Editing a minibinder against FMN reductase

The target is FMN reductase from Pseudomonadota.

Target sequence: MSNTLKVVAVSGSVQRPTRTLVLLKALVAGLAQQLPIELHLIELSEVGPQFAGVLRREDLPAAVEADLQAIETADLLIAASPVYRASYTGLFKHLFDFVHHQALNNVPVLLAATGGSDRHALIIDHQLRPLFGFFQALSLPIGVYAAEADFTDYQITSPQLLERIERAVESAVLSLNPTVQPDASAA

Starting binder sequence: SEELRRRVESLRRNLRGLSPGDKADILEAAFNLQINEAARAAQRGEPPEDVEEMNREFDELARELLAAPSPEKYERFRAFRERARAAYRRAVR

Predicted complex (target, then binder):
């Protein structure tokens, strides 16, 4: 009997290399250390051209429709985007415009973003959280924002960012498996 | 056992869905998280025992698992993660 959880990870970056994907992979790694997961990775740098000009879901290529079905059946969604013009990328929004409005009801969502500096950290609460609030998703209380200074040569080198990733992962694990943590230690 | 066989097959499916670069990136990220936990414990004056050996064991297990997955390698990797997490929880107190 398998406890494998379906984790869908969306990288909203439209370019490679990208720090957004590096951050997303670190979140996946933290989860995989604690839970058996099955990962479905969606990179908009790869699939974006296939849906960028599509207006109706029935006109999507089969591969993009499969990506949407994965999102709509996920046990956990990890949604990550770089900051473009004070918000998530346009293709990130376009992808979620195809997701059924009830499909993410009560689905845990781990929010992540990257930007040029710490000035953009509010994208988590001001842009991403309201979007998934529309879906009535269980957006996790700890989102992860990473600035360019947190990386060296596309590797996470900030101990504070690594600690934040660990806390976000612990929060996600509790949401997915609340009976696993017999932790009675002080607050 | 049958559960261990299923876990190995599931890992192979997951690894087959990712590029070799993505798999390497994910394992490297996991290693960095564990090193950061050990460094924080050491900063509090409570370093996990066998930090150097744990780092070496992680590298070997991760590489062996990716190259040729097996139930035995998966269990050793899981056991290592549980030991590292237990040491971290002791150090955080």
């Amino acid at each position: 009997m398998s406890n494998t959880l379906k984790v869908v990870a969306v990288s909203g970056s439209v370019q490679r290399p990208t720090r957004t994907l590096v951050l997303l992979k670190a979140l996946v790694a933290g989860l995989a250390q604690q839970l058996p997961i099955e990962l479905h990775l969606i990179e908009l740098s790869e699939v974006g051209p296939q849906f960028a000009g599509v207006l109706r879901r029935e006109d999507l290529p089969a591969a993009v429709e499969a990506d949407l079905q994965a999102i709509e059946t996920a046990d956990l969604l990890i949604a990550a985007s770089p900051v473009y013009r004070a918000s998530y990328t346009g293709l990130f929004k376009h992808l979620f415009d195809f997701v059924h409005h009830q499909a993410l009801n009560n689905v845990p969502v781990l929010l992540a973003a990257t930007g040029g500096s710490d000035r953009h950290a509010l994208i988590i609460d001001h842009q991403l959280r309201p979007l998934f609030g529309f879906f009535q998703a269980l957006s996790l209380p700890i989102g992860v924002y990473a600035a360019e200074a947190d990386f060296t040569d596309y590797q996470i080198t900030s101990p504070q960012l690594l600690e934040r990733i660990e806390r976000a992962v612990e929060s996600a694990v509790l949401s997915l498996n609340p009976t696993v943590q017999p932790d009675a230690s002080a607050a | 056992s049958e559960e261990l066989r299923r876990r190995v097959e599931s890992l192979r499916r997951n690894l087959r869905g990712l590029s070799p670069g993505d798999k390497a990136d994910i394992l490297e990220a996991a290693f960095n998280l564990q090193i950061n936990e050990a460094a924080r414990a050491a900063q509090r004056g409570e370093p996990p025992e066998d930090v150097e050996e744990m780092n070496r064991e992680f590298d070997e297990l991760a590489r062996e698992l990716l190259a040729a997955p097996s139930p035995e390698k998966y269990e050793r990797f899981r056991a290592f993660r549980e030991r590292a997490r237990a040491a971290y929880r002791r150090a955080v107190r």

All structures and binding effects here are computed by a model, not measured.

Variant 1. What happens when the binder's helix 2 takes D22K, I26K and Q34H together? Result: Predicted binding is weaker than for the starting design, which remains the baseline. The lysines replace an acid and a hydrophobic residue, making the helix more positive. Neither design is placed reliably on the target, so contacts cannot explain the difference.

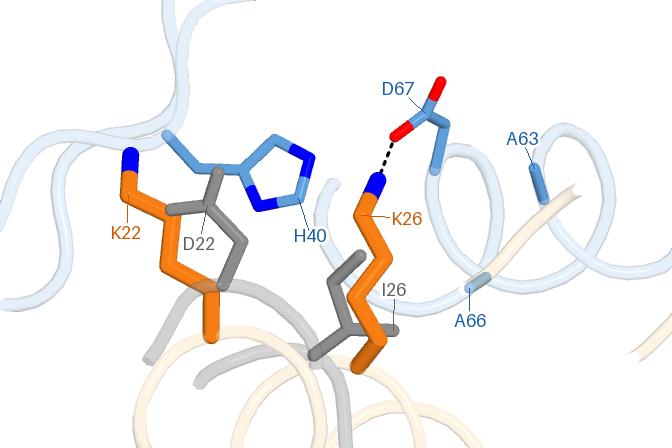
Binder edits I26K and D22K, with old side chains in gray, new ones in orange, and target H40, A63, A66 and D67 in blue. The close-ups each come from a single predicted structure, whose polar contacts are dashed; the description keeps to bonds found in a majority of the models.

Variant 2. How does the binder fare with D22F and D25E in helix 2, plus R93H at its C-terminus? Result: It comes out behind in the prediction. One acid becomes aromatic, another lengthens, and the terminal side chain loses most of its charge. The binding geometry stays uncertain, and no single edit can be blamed.

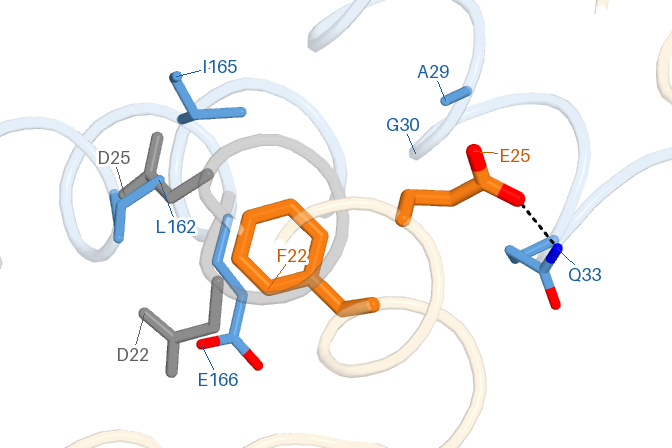
Binder edits D22F and D25E, shown with target A29, G30, Q33, L162, I165 and E166.

Variant 3. What does N14R do in the binder's helix 1? Result: The edit is predicted to be damaging. A short, neutral amide that can both donate and accept hydrogen bonds gives way to a long cation, but there is no dependable complex to show which property matters.

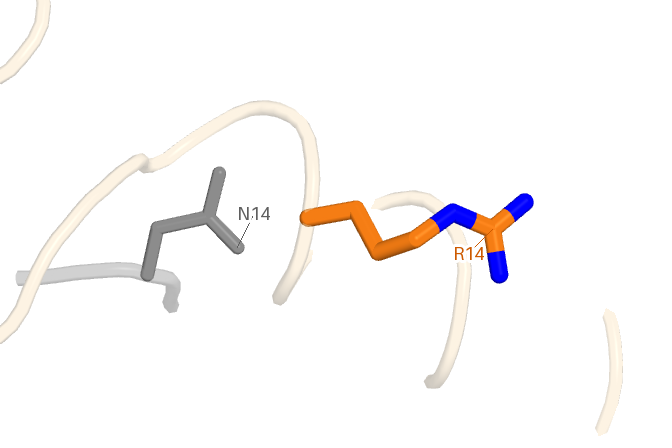
Binder edit N14R, with no target residue near enough to draw.

Variant 4. How does I26Y, in the binder's helix 2, compare with the baseline? Result: It is inferior by the score. Trading a branched aliphatic side chain for an aromatic ring with a hydroxyl leaves the binder's position unresolved.

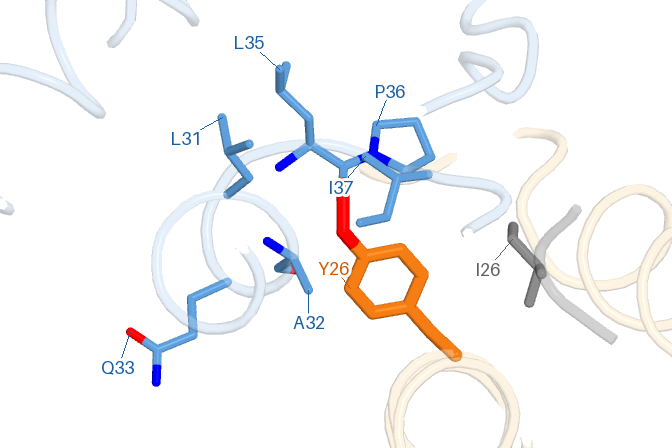
Binder edit I26Y beside target L31, A32, Q33, L35, P36 and I37.

Variant 5. What if tyrosine goes one turn further along the binder's helix, as A29Y? Result: Predicted binding weakens. Tyrosine needs much more room than alanine, although the model is too unsure of the complex to establish a clash.

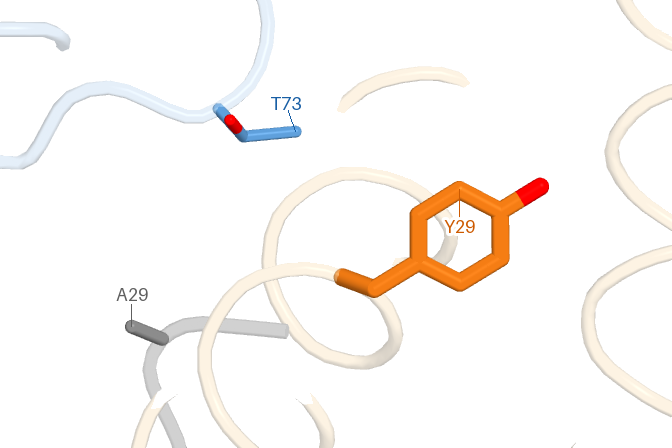
Binder edit A29Y near target T73.

Variant 6. What is the effect of I26W in the binder's helix 2? Result: This variant falls behind the baseline in the prediction, again without a settled placement. Both tyrosine and tryptophan lose as single edits here, which suggests that aromatic bulk does not suit the position.

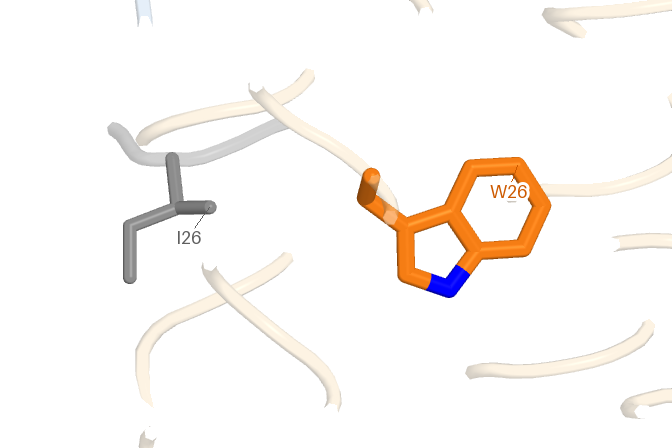
Binder edit I26W, with no target residue in drawing range.

Variant 7. Does D25M in the binder's helix 2 help or hurt? Result: It is predicted to be damaging. Methionine removes a negative charge and adds a flexible hydrophobic chain. No trustworthy contacts account for the loss.

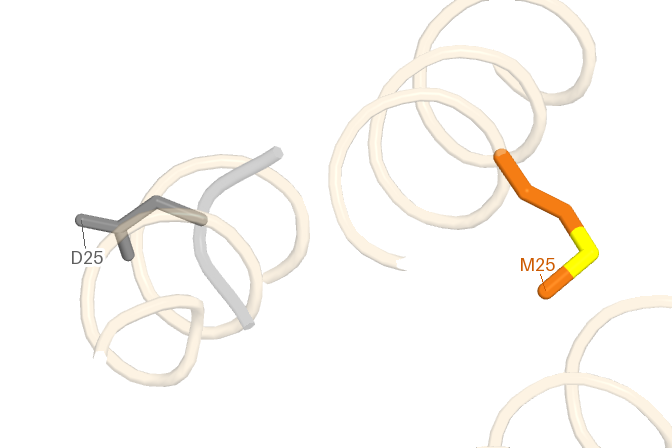
Binder edit D25M, with no target residue close enough to appear.

Variant 8. What follows from combining I26Y and A30M in the binder's helix 2 with R85L in helix 4? Result: The combination is inferior by the score. It adds bulk and removes a positive charge without producing a well-defined complex. I26Y also loses alone, while the separate effects of the other two edits are unknown.

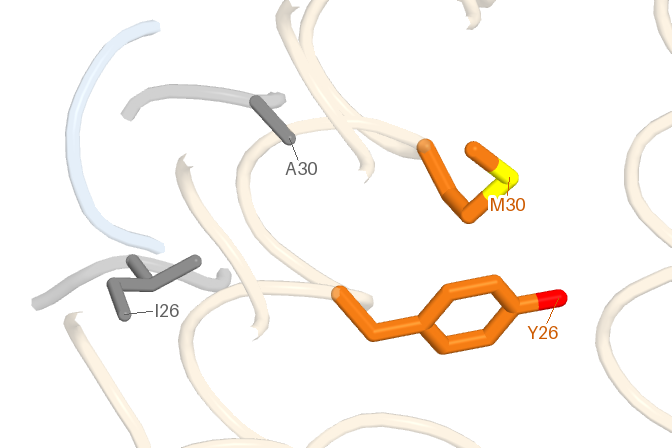
Binder edits I26Y and A30M, with no target residue nearby to show.

Variant 9. How does the prediction respond to N32Y in the binder's helix 2? Result: Binding is expected to be weaker. A compact polar amide becomes a large ring, but the docking is too uncertain to supply a reason.

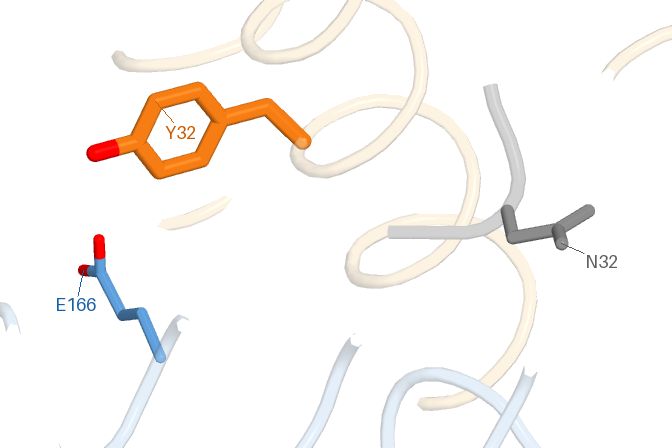
Binder edit N32Y alongside target E166.

Variant 10. What do A30L, L33F and N36S do on successive turns of the binder's helix 2? Result: Together they come out behind in the prediction, so the starting design is still the baseline. Two hydrophobic side chains grow and a polar one shrinks, with no reliable interface against which to judge them.

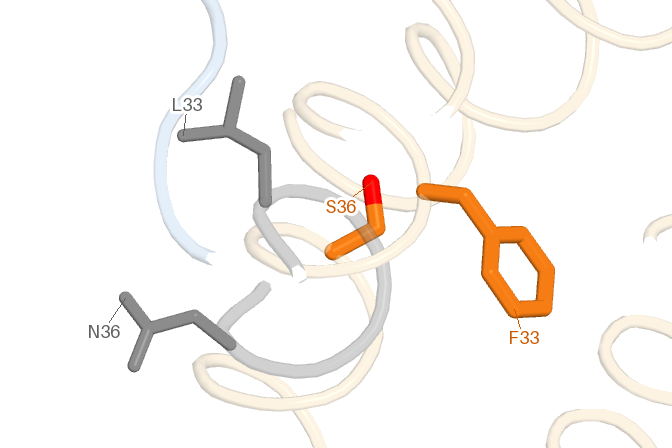
Binder edits L33F and N36S, with no target residue close enough to include.

Variant 11. What happens with A30R alone in the binder's helix 2? Result: Predicted binding is much stronger, and this variant becomes the baseline. The binder now has a well-defined position, in which its R30 lies against target Q33 and forms a hydrogen bond with it. Arginine's long chain and hydrogen-bond donors suit a glutamine partner, so this contact plausibly helps settle the complex.

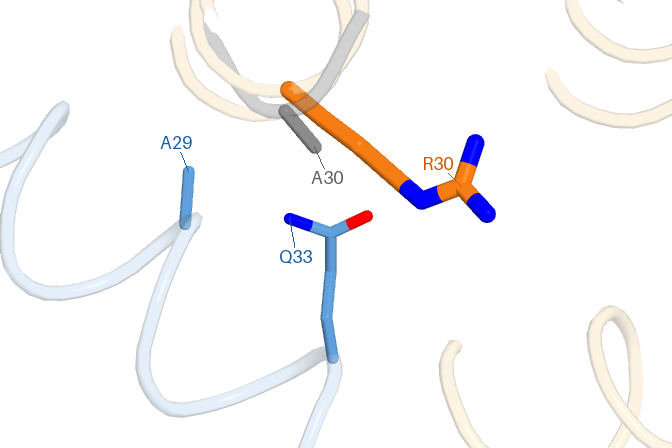
Binder edit A30R with target A29 and Q33.

Variant 12. With A30R carried forward, what does R40P do in the binder's helix 2? Result: It is predicted to be severely damaging. In the baseline, binder R40 rests against target E163; with proline, the whole placement becomes uncertain. Proline lacks both arginine's reach and the backbone NH used in helical hydrogen bonding, so a lost contact and a distorted helix may both contribute.

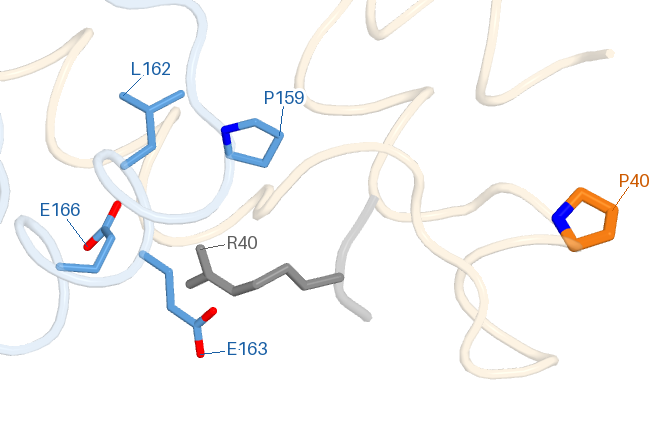
Binder edit R40P, shown with target P159, L162, E163 and E166.

Variant 13. How does F80W in the binder's helix 4 fare? Result: It is inferior by the score. Binder F80 leans on target Q155, and W80 keeps that contact while adding a hydrogen bond, as its ring NH allows. Meanwhile, binder R83 loses its own hydrogen bond to Q155. The larger ring may disturb the local fit, but this exchange of bonds does not clearly explain the loss.

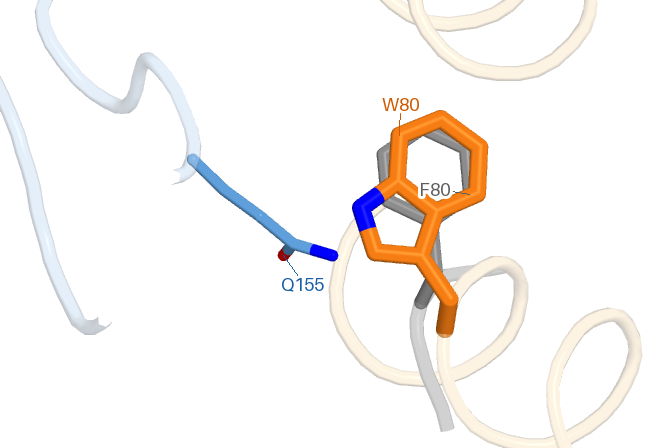
Binder edit F80W next to target Q155.

Variant 14. What comes of I26M and L33Q in the binder's helix 2, together with R83Q in helix 4? Result: Predicted binding is far weaker, and the complex is no longer well defined. In the baseline, binder I26 contacts target K25 and A29, binder L33 nestles against target L162, I165 and E166, and binder R83 hydrogen-bonds to target Q155. Putting polar glutamine against the hydrophobic L162 and I165 is a likely cost, though L33Q is not tested alone.

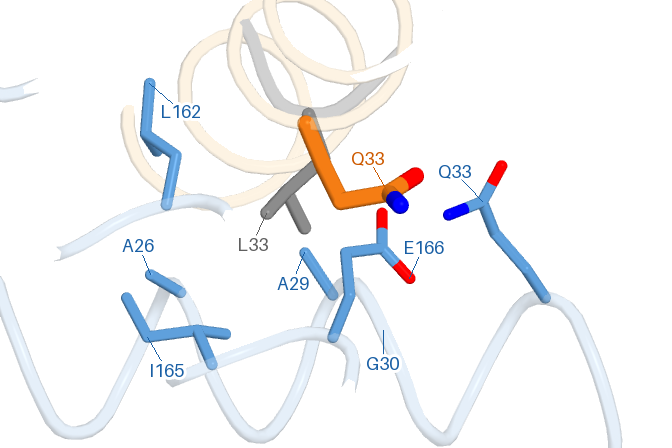
Binder edit L33Q among target A26, A29, G30, Q33, L162, I165 and E166.

Variant 15. Where does the binder stand with R13S in helix 1 and A29Y and Q34H in helix 2? Result: It comes out far behind in the prediction and loses its defined placement. Before the edits, binder R13 only grazes target P36 and I37, binder Q34 has no consistent partner, and binder A29 sits against target A26. That close meeting of alanines probably leaves no room for tyrosine. This reading agrees with variant 5, although the other edits may contribute.

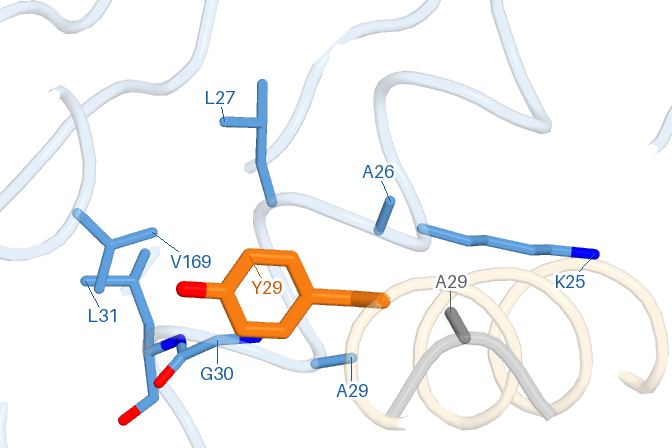
Binder edit A29Y with target residues including K25, A26, A29, G30 and V169.

Variant 16. What about R13S and R16L in the binder's helix 1, with D22P early in helix 2? Result: The set is greatly inferior by the score, and the model cannot place it reliably. The two binder arginines make only glancing contact with target P36, I37 and E38. Binder D22 lies against target K25 and forms a salt bridge with it, despite the like charge of target E43 nearby. Losing that bridge or constraining the backbone with proline could be responsible, but the edits are not separated.

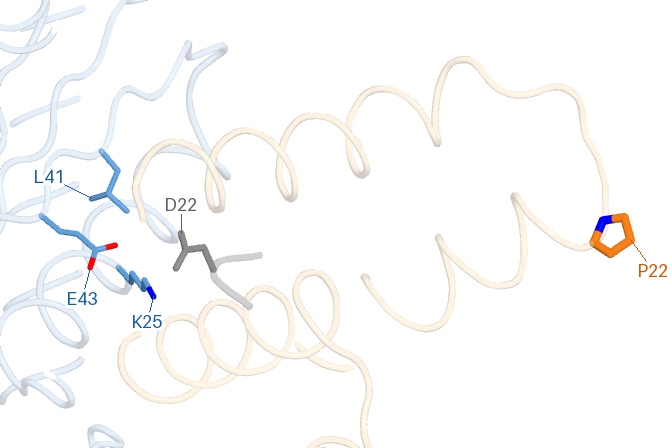
Binder edit D22P near target K25, L41 and E43.

Variant 17. How do P20A and R30A in the binder's helix 2, plus R83A in helix 4, affect the prediction? Result: The variant is far superior by the score and becomes the baseline, with all three edits kept. Binder position 20 has no lasting target contact before or after. Binder A30 still touches target Q33 but gives up the hydrogen bond, and R83A removes a hydrogen bond to target Q155. Elsewhere, binder D22 loses its packing against target K25, though their salt bridge remains, and binder L33 loses contact with target E166. In return, binder R7 and S10 in helix 1 now meet target Q33, and S10 hydrogen-bonds to the backbone of target A32. Alanine favors helices and takes little room, so the binder may seat itself differently, but no one edit can take the credit.

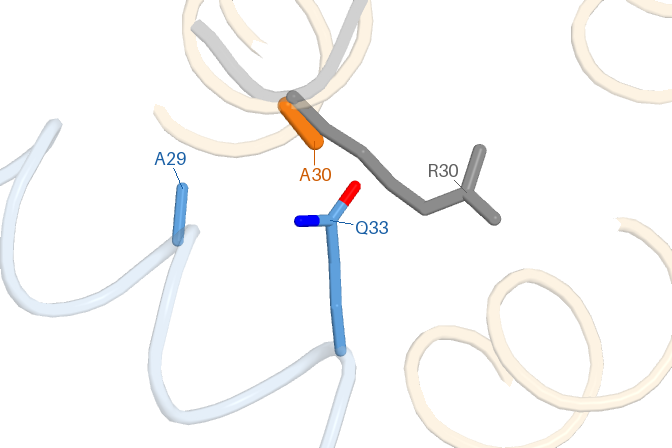
Binder edit R30A with target A29 and Q33.

Variant 18. What do D25R, I26V and E28R do to helix 2 of this baseline? Result: They are predicted to be highly damaging and are not kept. In the baseline, binder D25 forms a salt bridge with target K25, binder I26 rests on target A29, and binder E28 hydrogen-bonds to target Q155. After two charge reversals and a shortened hydrophobic side chain, no dependable complex remains. Repulsion between binder R25 and target K25 is one plausible cause among these changes.

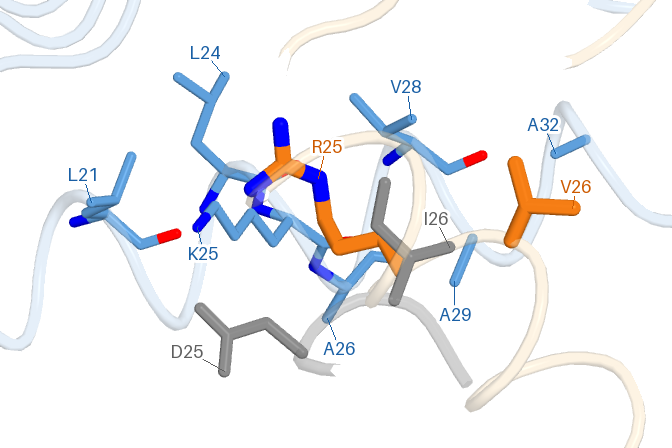
Binder edits I26V and D25R with target residues including K25, A26, V28 and A29.

The best design overall is variant 17: SEELRRRVESLRRNLRGLSAGDKADILEAAFNLQINEAARAAQRGEPPEDVEEMNREFDELARELLAAPSPEKYERFRAFREAARAAYRRAVR

It has a confidently modelled interface and much stronger predicted binding than the start. Because position 30 returns to alanine, it differs from the start only by P20A and R83A, neither of which makes steady target contact. Their joint benefit therefore seems indirect, and R30 is not required once they are present.

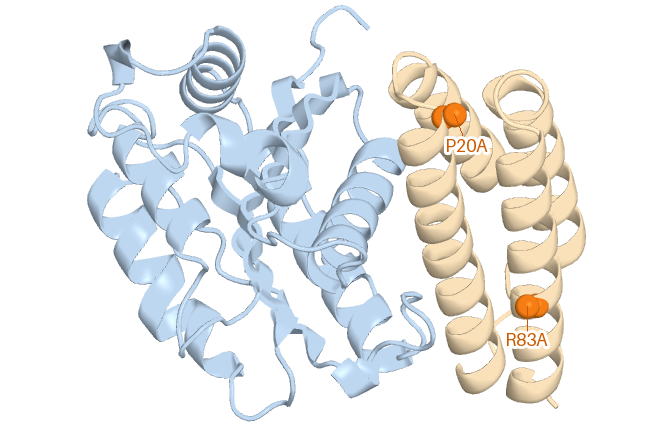
The whole final complex, with the target in pale blue, the binder in pale orange, and the side chains changed by P20A and R83A as orange spheres.

For this target, the predictions favor a binder whose helix 2 presents a compact nonpolar center. Binder I26 and L33 supply aliphatic side chains for target A29, with L33 also reaching target L162 and I165, while the small binder A29 and A30 fit against target A26 and Q33. Complementary charges flank this center: binder D22 and D25 pair with target K25, and binder R40 pairs with target E166, which also has the like-charged binder E37 nearby. Polar binder residues E28, N32 and Q34 hydrogen-bond to target Q155, the I156 backbone and Q33, respectively.

Beyond helix 2, the modelled interface uses short polar side chains to reach the target's backbone, with binder S10 bonding to target A32 and binder N14 to target A32, L35 and I37. Binder R7, L11, L18 and F80 add packing around the edges. The predictions disfavor large aromatics at binder positions 26, 29 and 32, tryptophan at 80, arginine at 14, methionine at 25 and proline at 40. On the less direct evidence of combined edits, they also favor keeping the acids at 22 and 28 and the leucine at 33.